A leucine on a helix of the target, flanked by an aspartate and a threonine, offers a binder a nonpolar foothold in polar surroundings. The target is an archaeal amino-acid N-acetyltransferase, possibly just one domain of it, and the binder is a nanobody.

Target: MDIDIRKATQSDLKDIRTILSFYYLDTENVEINLPEFIVAQTNNKIIGCACLDLGDVVELRSIAILPSYRNRGAGSKLVYAILKRAQDLTDTVYLRTTSPVFFEKKGFVWLQNREKKIIWKDCVQCDKYDICRQTVMQKSF

Starting nanobody: EVQLVESGGGLVQAGGSLRLSCVASGITIGNRALAWYRQPPGNERDWVATILRKTLTYADSVKGRFTVSRDNAKNTLYLQMNSLEPEDTATYYCWDYASKIWGQGTLVTVSS

Predicted complex (target, then binder):
């Protein structure tokens, strides 16, 4: 399978939202974040996406692959491409995931819950992370 | 309230130069991630350049011609545009990654 990674354009917006909705991921902020989205494409079909959020910390967000295209290397290609951009921008990139084993294989390490408050200091939603089923991870370059 | 105000656009002949400014209020630009984007007439917004701390990255189409800098004392982001070409004609926007706020834009028209 020949999978190409490229920057997202406005024409990809609907496809990105569709992919994210399969995983109940945030679709509300896709358009405003579109400049930092990348997509995975095969045979002119968008099969995956990822976003790099350059906010208070640099966070890998919104990584998702269409269910029927999983386990074919698209996720790894997306992560590799977005980490190359993150490496140019920061010493440390963060993420929150329900799939920590996949990201551990990409060199991410688990963070403890107390470290969540360090990363998201002034967010009212930081207290909600204690009940969140997502794993917080980081990668240093 | 975060606001970004671009200025310095105008009409310029091909081969000319222009410096755009983006004055920020409601934030201190310091080490923040900020970007320049541009929207050619009838087209989508295109990424031009990003600054995060001291790291500068540029779109291939502007490398060597455009330079991003910032002046923390004036809370201002700059885009120096040299060797302008007609395809550089666009409305130029600054973008703050953390607040997700665009400026209002400043129009640059490059004549043949």
């Amino acid at each position: 399978m020949d999978i190409d990674i490229r920057k997202a354009t406005q024409s990809d917006l609907k496809d990105i939202r569709t992919i994210l909705s399969f995983y109940y991921l945030d679709t509300e902020n896709v358009e405003i974040n579109l400049p930092e989205f990348i997509v995975a494409q095969t045979n002119n079909k968008i099969i995956g996406c990822a976003c790099l959020d350059l906010g208070d910390v640099v966070e890998l967000r919104s990584i998702a692959i269409l269910p029927s295209y999983r386990n074919r290397g698209a996720g790894s290609k997306l992560v590799y491409a977005i980490l190359k951009r993150a490496q140019d921008l920061t010493d440390t990139v963060y993420l929150r995931t329900t799939s920590p084993v996949f990201f551990e294989k990409k060199g991410f390490v688990w963070l403890q819950n107390r470290e969540k408050k360090i990363i998201w200091k002034d967010c009212v939603q930081c207290d909600k992370y204690d009940i969140c089923r997502q794993t917080v991870m980081q990668k240093s370059f | 309230e975060v606001q970004l105000v671009e200025s310095g656009g105008g009409l310029v002949q091909a081969g000319g130069s222009l410096r755009l400014s983006c004055v920020a209020s409601g934030i201190t630009i310091g080490n923040r991630a900020l970007a320049w984007y541009r929207q050619p007439p009838g087209n989508e917004r295109d990424w031009v350049a990003t600054i995060l701390r001291k790291t500068l990255t540029y779109a291939d189409s502007v490398k060597g011609r455009f330079t991003v800098s910032r002046d923390n004392a004036k809370n201002t982001l700059y885009l120096q545009m040299n060797s302008l070409e007609p395809e550089d004609t666009a409305t130029y926007y600054c973008w703050d990654y953390a607040s997700k706020i665009w400026g209002q834009g400043t129009l640059v028209t490059v004549s043949s």

All structures and binding outcomes here come from computation, and none has been measured. Residues are numbered sequentially along each chain, without an antibody scheme.

That leucine is Leu89, and the nanobody's CDR2 initially lies against it. CDR1 and CDR3 meet the target's strand residue Leu54, while CDR3 and the framework cover its Ile32 and Pro35. Each variant is compared with the reference, the best design so far, and every swap is in the nanobody.

The first swap is Y97R, in CDR3, where the tyrosine hydrogen-bonds to the target's Glu36 and packs against both Glu36 and Leu54. Computed binding goes down sharply. The variant has no reliable docked position, so its contacts are unknown. Arginine could in principle pair with the glutamate, but a flexible, charged chain is probably a poor substitute for a ring against leucine.

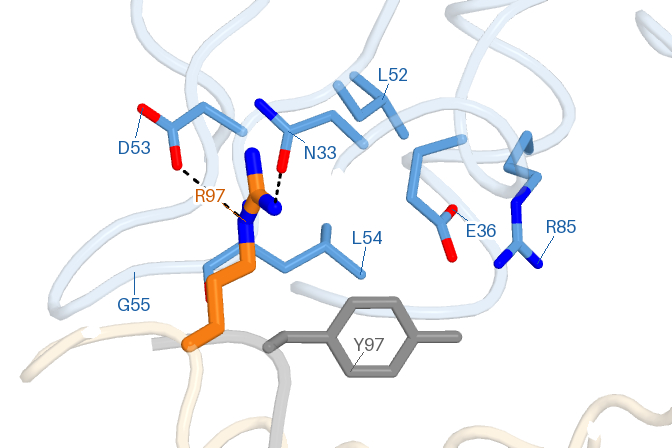
Y97R near the target's Glu36 and Leu54, with the old side chain gray, the new one orange and target residues blue. Only one of the repeated predictions is pictured each time, with dashes for its possible hydrogen bonds; some don't hold up in repeat predictions, and the text doesn't count them.

A98R changes the neighbouring alanine, which rests on the target's loop residue Gly55. Computed binding goes down, and the placement of the nanobody becomes uncertain. An alanine lying against glycine is close to the target's backbone, which may leave little room for arginine.

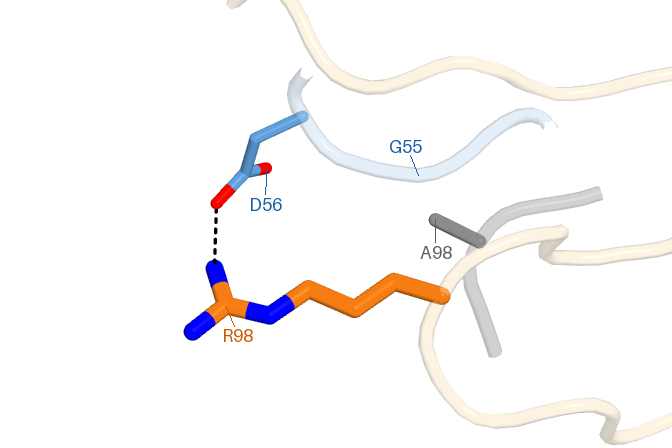
A98R with the target's Gly55 and Asp56.

Y97F removes only the hydroxyl from the tyrosine that touches the target's Glu36 and Leu54. Here computed binding goes down, with no dependable pose. The ring alone seems insufficient, and the missing hydrogen bond to Glu36 is a plausible cause.

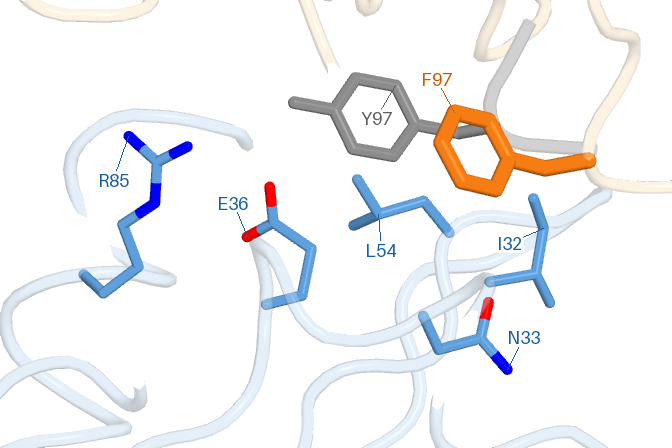
Y97F among the target's Ile32, Glu36 and Leu54.

T57E replaces a CDR2 threonine that only grazes the target's Arg85. Computed binding holds about level, so the starting design remains the reference. The glutamate forms a salt bridge with Arg85 and the nanobody shifts. Its Trp47 meets the target's Lys7 and its Leu52 and Arg53 reach Asp88, while its Trp95 leaves Ile32. The gains may simply offset the loss, and an exposed salt bridge often earns little because water already satisfies both charges.

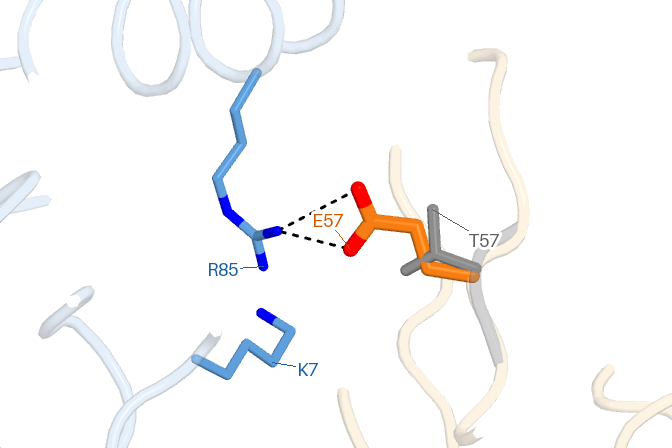
T57E with the target's Lys7 and Arg85, the old binder laid onto the new pose.

Y97L puts an aliphatic side chain in place of the tyrosine on the target's Glu36 and Leu54. Computed binding goes down, and no clear binding mode emerges. Taken with the phenylalanine result, this suggests that hydrophobicity alone cannot replace tyrosine's reach and polar tip.

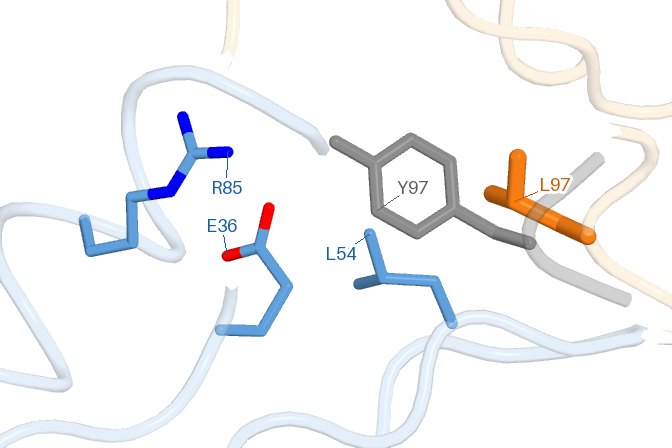
Y97L beside the target's Glu36, Leu54 and Arg85.

T55A trims a CDR2 threonine that packs on the target's Leu89 and hydrogen-bonds to the backbone of Asp88. Computed binding goes up, and this variant becomes the reference. Alanine keeps the Leu89 contact, which the nanobody's Thr57 now joins. Further away, its Trp95 moves from the target's Ile32 to Pro35, and its Lys100 forms a salt bridge with Glu36. The threonine's hydrogen bond is evidently dispensable, and the smaller side chain may let the loop settle more comfortably on the helix.

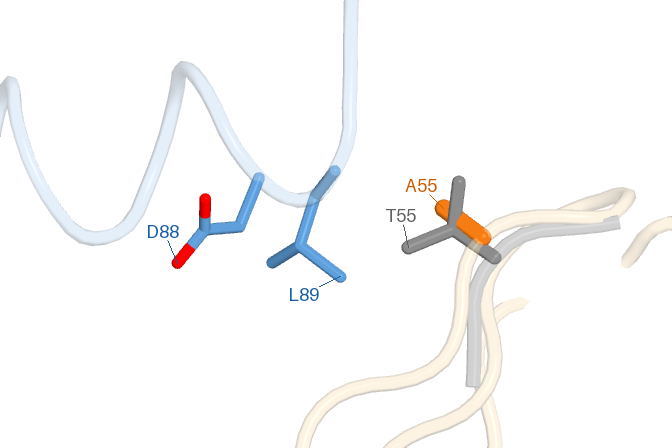
T55A against the target's Asp88 and Leu89.

With T55A carried forward, L52A shortens the CDR2 leucine that also packs on the target's Leu89. Computed binding goes down steeply, leaving no trustworthy pose. A methyl group probably cannot fill the space that leucine occupied.

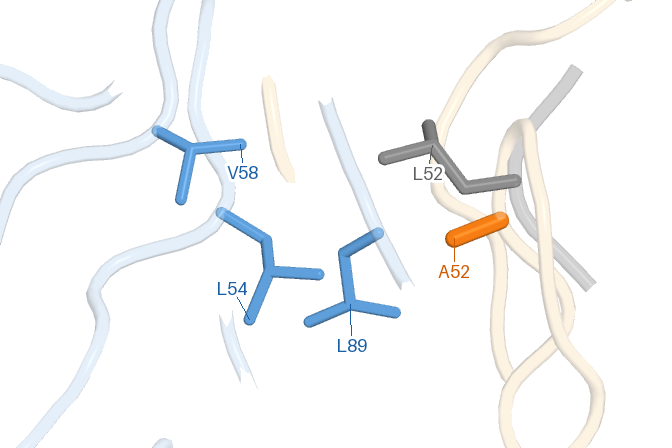
L52A with the target's Leu54, Val58 and Leu89.

A98R is tried on this reference, where the alanine has no stable contact with the target. Computed binding goes down by a wide margin, and the docking is unresolved. No lost alanine contact explains this, though arginine's bulk may disturb the way CDR3 sits.

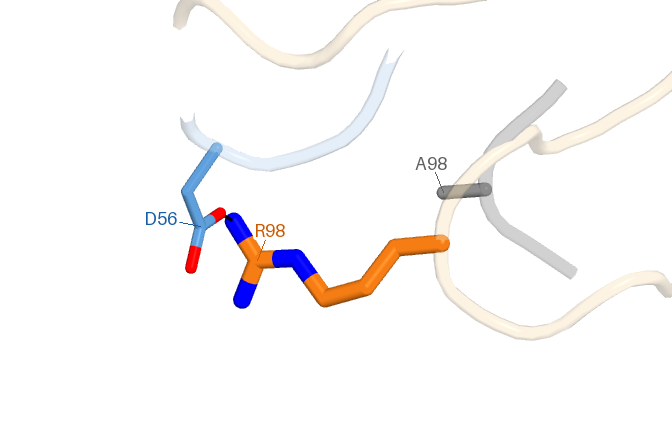
A98R near the target's Asp56.

Y97R also returns, with the tyrosine still packed on the target's Glu36 and Leu54 but no longer making its hydrogen bond. Computed binding goes down heavily, again without a credible pose. The tyrosine therefore seems to matter for its packing, beyond any bond from its hydroxyl.

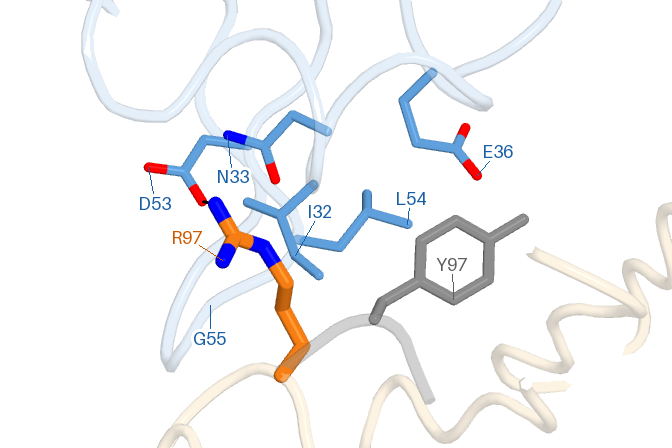
Y97R among the target's Ile32, Glu36 and Leu54.

L52P puts proline in place of the leucine lying on the target's Leu89. Computed binding goes down a long way, and the nanobody finds no settled position. Proline has less reach and also constrains the backbone, so both the packing and the shape of CDR2 could suffer.

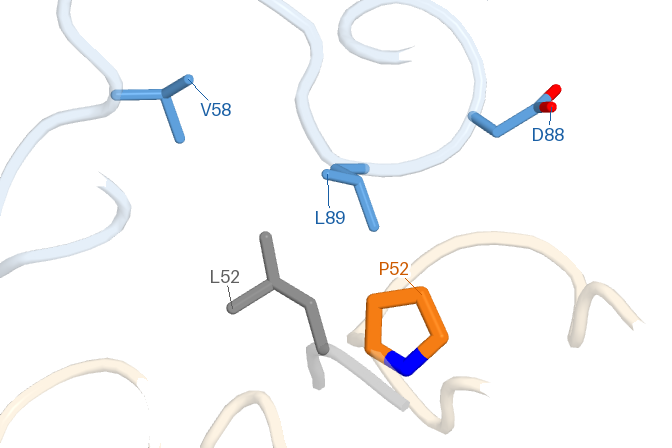
L52P with the target's Val58, Asp88 and Leu89.

T50P alters a threonine at the start of CDR2 that just brushes the target's Leu54 and Leu89. The result is that computed binding goes down drastically, with the pose in doubt. Such light contacts hardly account for it. More likely, proline, which lacks a backbone NH, disrupts the strand leading into the loop.

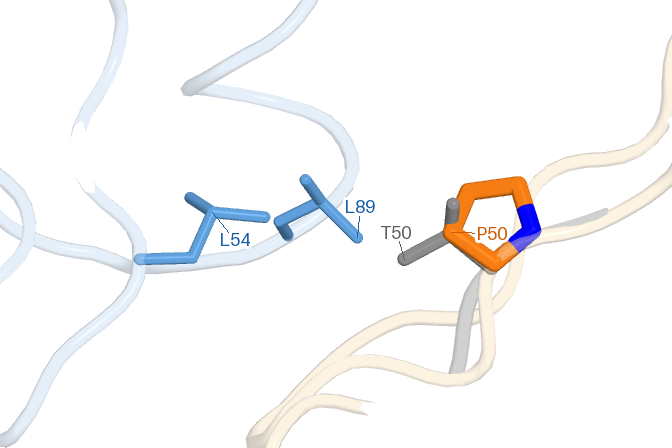
T50P near the target's Leu54 and Leu89, the variant laid onto the earlier design's pose.

L52V exchanges the leucine on the target's Leu89 for a shorter branched residue. Computed binding is essentially unchanged, and the reference keeps its leucine. Valine still touches Leu89, but the nanobody repositions. Its Tyr37 leaves the target's Pro35 to pack on Ile32 and hydrogen-bond to that residue's backbone. Its Glu44 loses a backbone hydrogen bond to Gln10 and comes near the like-charged Glu31, and its Thr57 parts from Asp88. Valine apparently has enough nonpolar bulk to preserve the Leu89 contact.

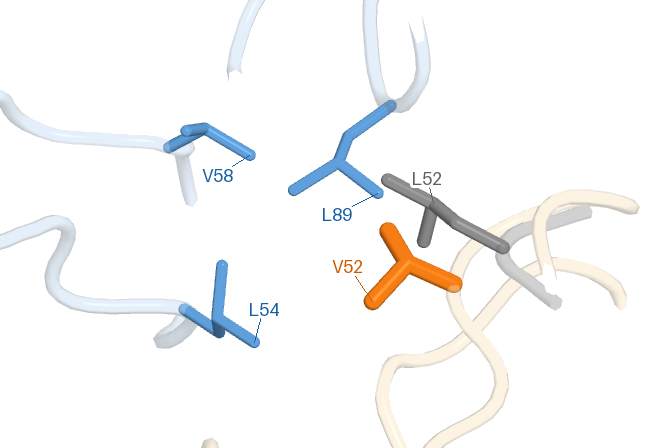
L52V with the target's Leu54, Val58 and Leu89.

R53I replaces a CDR2 arginine that has no persistent contact with the target. Computed binding goes down severely, and no convincing complex forms. The contacts offer no explanation, although a β-branched, nonpolar residue might suit this loop poorly.

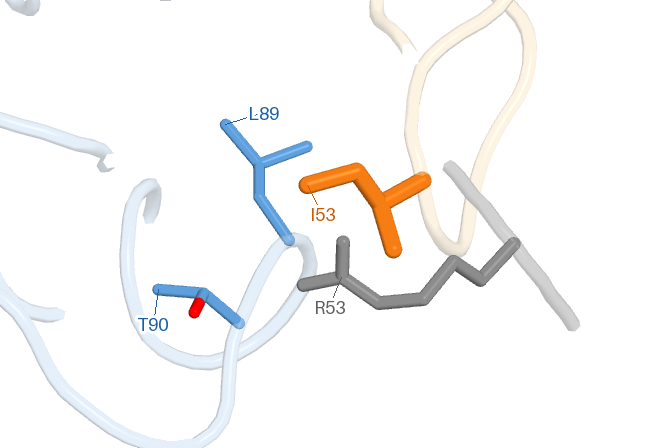
R53I near the target's Leu89 and Thr90.

L52M substitutes a longer, unbranched side chain for the leucine on the target's Leu89. Computed binding goes down sharply, with no well-defined pose. Methionine is hydrophobic and similar in volume, so the position appears sensitive to shape and flexibility too.

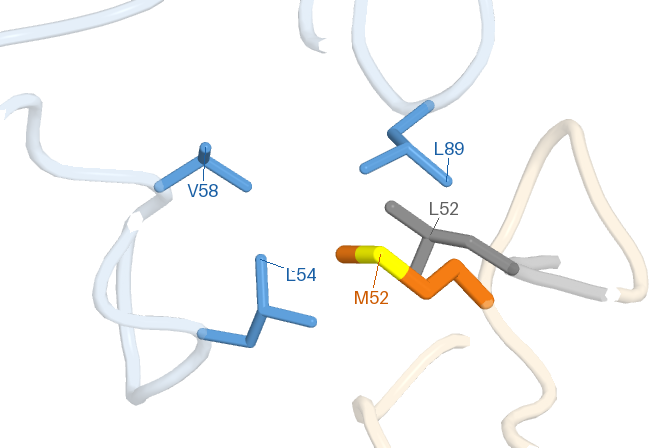
L52M beside the target's Leu54, Val58 and Leu89.

W95L shrinks the tryptophan at the base of CDR3, which packs on the target's Pro35. Computed binding goes up substantially, and the reference becomes T55A/W95L. The leucine itself only skims the target's Ile32, but the whole nanobody moves. Its Trp47 takes over Pro35, its Tyr37 trades Pro35 for a hydrogen bond to the Ile32 backbone, and its Leu52 now reaches the target's Leu54. Its Glu44 and Thr57 give up contacts with Gln10 and Asp88. The benefit is probably indirect, with removal of the bulky indole letting the surrounding residues fit better.

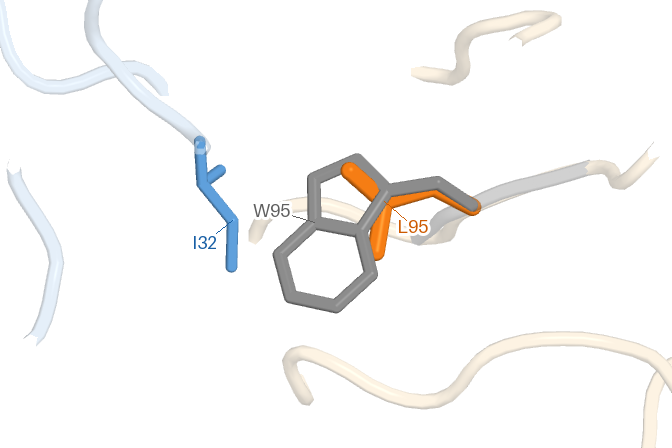
W95L with the target's Ile32, the old binder laid onto the new pose.

A98R is now made in the double mutant, where the alanine is back on the target's Gly55. Computed binding goes down greatly. This time the contacts can be read: arginine packs on the target's Asp56 and forms salt bridges with Asp56 and Asp122. The nanobody's Thr57 gains a hydrogen bond to Arg85 and its Lys100 touches Ile32, but its Leu52 loses the target's Leu54. Making room for arginine may cost more in fit than the charge pairs repay, consistent with its predicted penalty in each background.

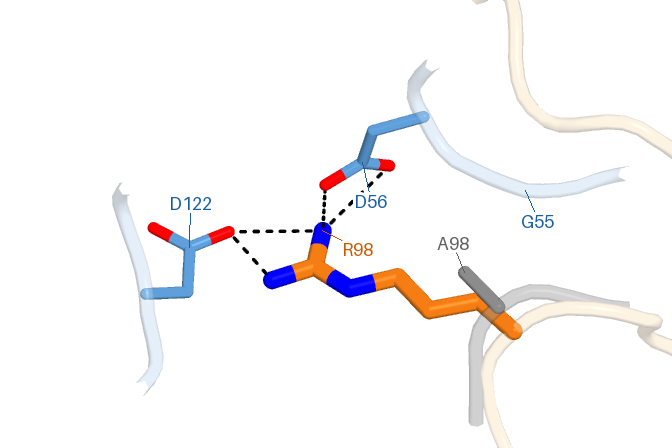
A98R with the target's Gly55, Asp56 and Asp122.

L52F enlarges the leucine that now spans the target's Leu54 and Leu89. Computed binding goes down. The ring keeps both partners and adds Val58, while the nanobody's Arg53 and Thr57 hydrogen-bond to Thr90 and Arg85, and its Lys100 meets Ile32. However, the nanobody's Lys54 loses its packing on the target's Leu89 and Thr90 and its salt bridge with Asp91. The larger side chain seems to gain its contacts at its neighbour's expense.

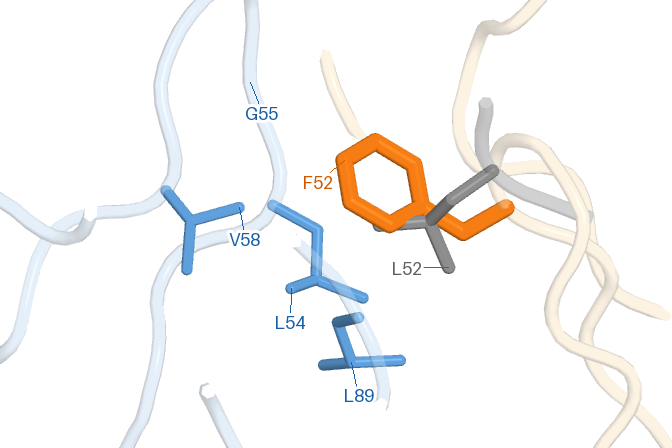
L52F among the target's Leu54, Val58 and Leu89.

The best design overall is T55A/W95L, with computed binding far above that of the start and an interface predicted with moderate confidence.

Final nanobody: EVQLVESGGGLVQAGGSLRLSCVASGITIGNRALAWYRQPPGNERDWVATILRKALTYADSVKGRFTVSRDNAKNTLYLQMNSLEPEDTATYYCLDYASKIWGQGTLVTVSS

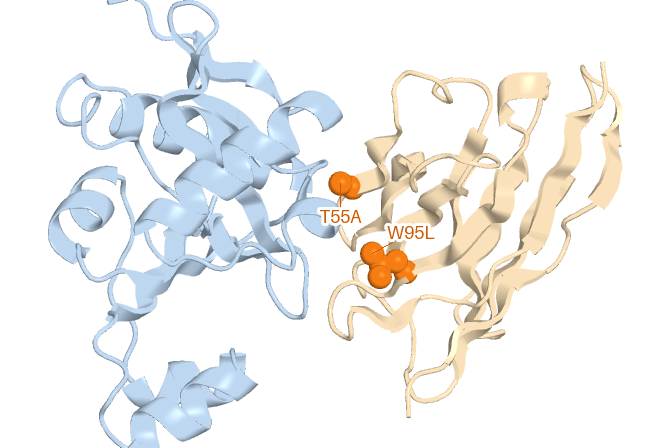
The final complex, with the target pale blue, the binder pale orange and the side chains that differ from the start as orange spheres.

The predictions favor a binder that covers the target's Leu54 and Leu89 with closely fitting side chains. Nanobody position 52 spans the two and suits a branched aliphatic residue, leucine or, where tested, valine. Alanine at 55 lies on Leu89, and the nanobody's Lys54 packs there while pairing with the target's Asp91. On the target's Leu54, the nanobody's Ala33 is joined by Tyr97, which also covers Ile32 and is preferred to every replacement tried. Alanine suits position 98, against the target's Gly55. Leucine is favored over tryptophan at 95, giving a pose in which the framework's Trp47 lies on Pro35 and its Tyr37 and Trp102 engage Ile32.

The predictions argue against arginine at 97 or 98, proline at 50 or 52, isoleucine at 53, and alanine, methionine or phenylalanine at 52. Although the site is rich in charged residues, adding a charged partner brings no computed gain in these variants, and it is smaller side chains at 55 and 95 that the predictions reward.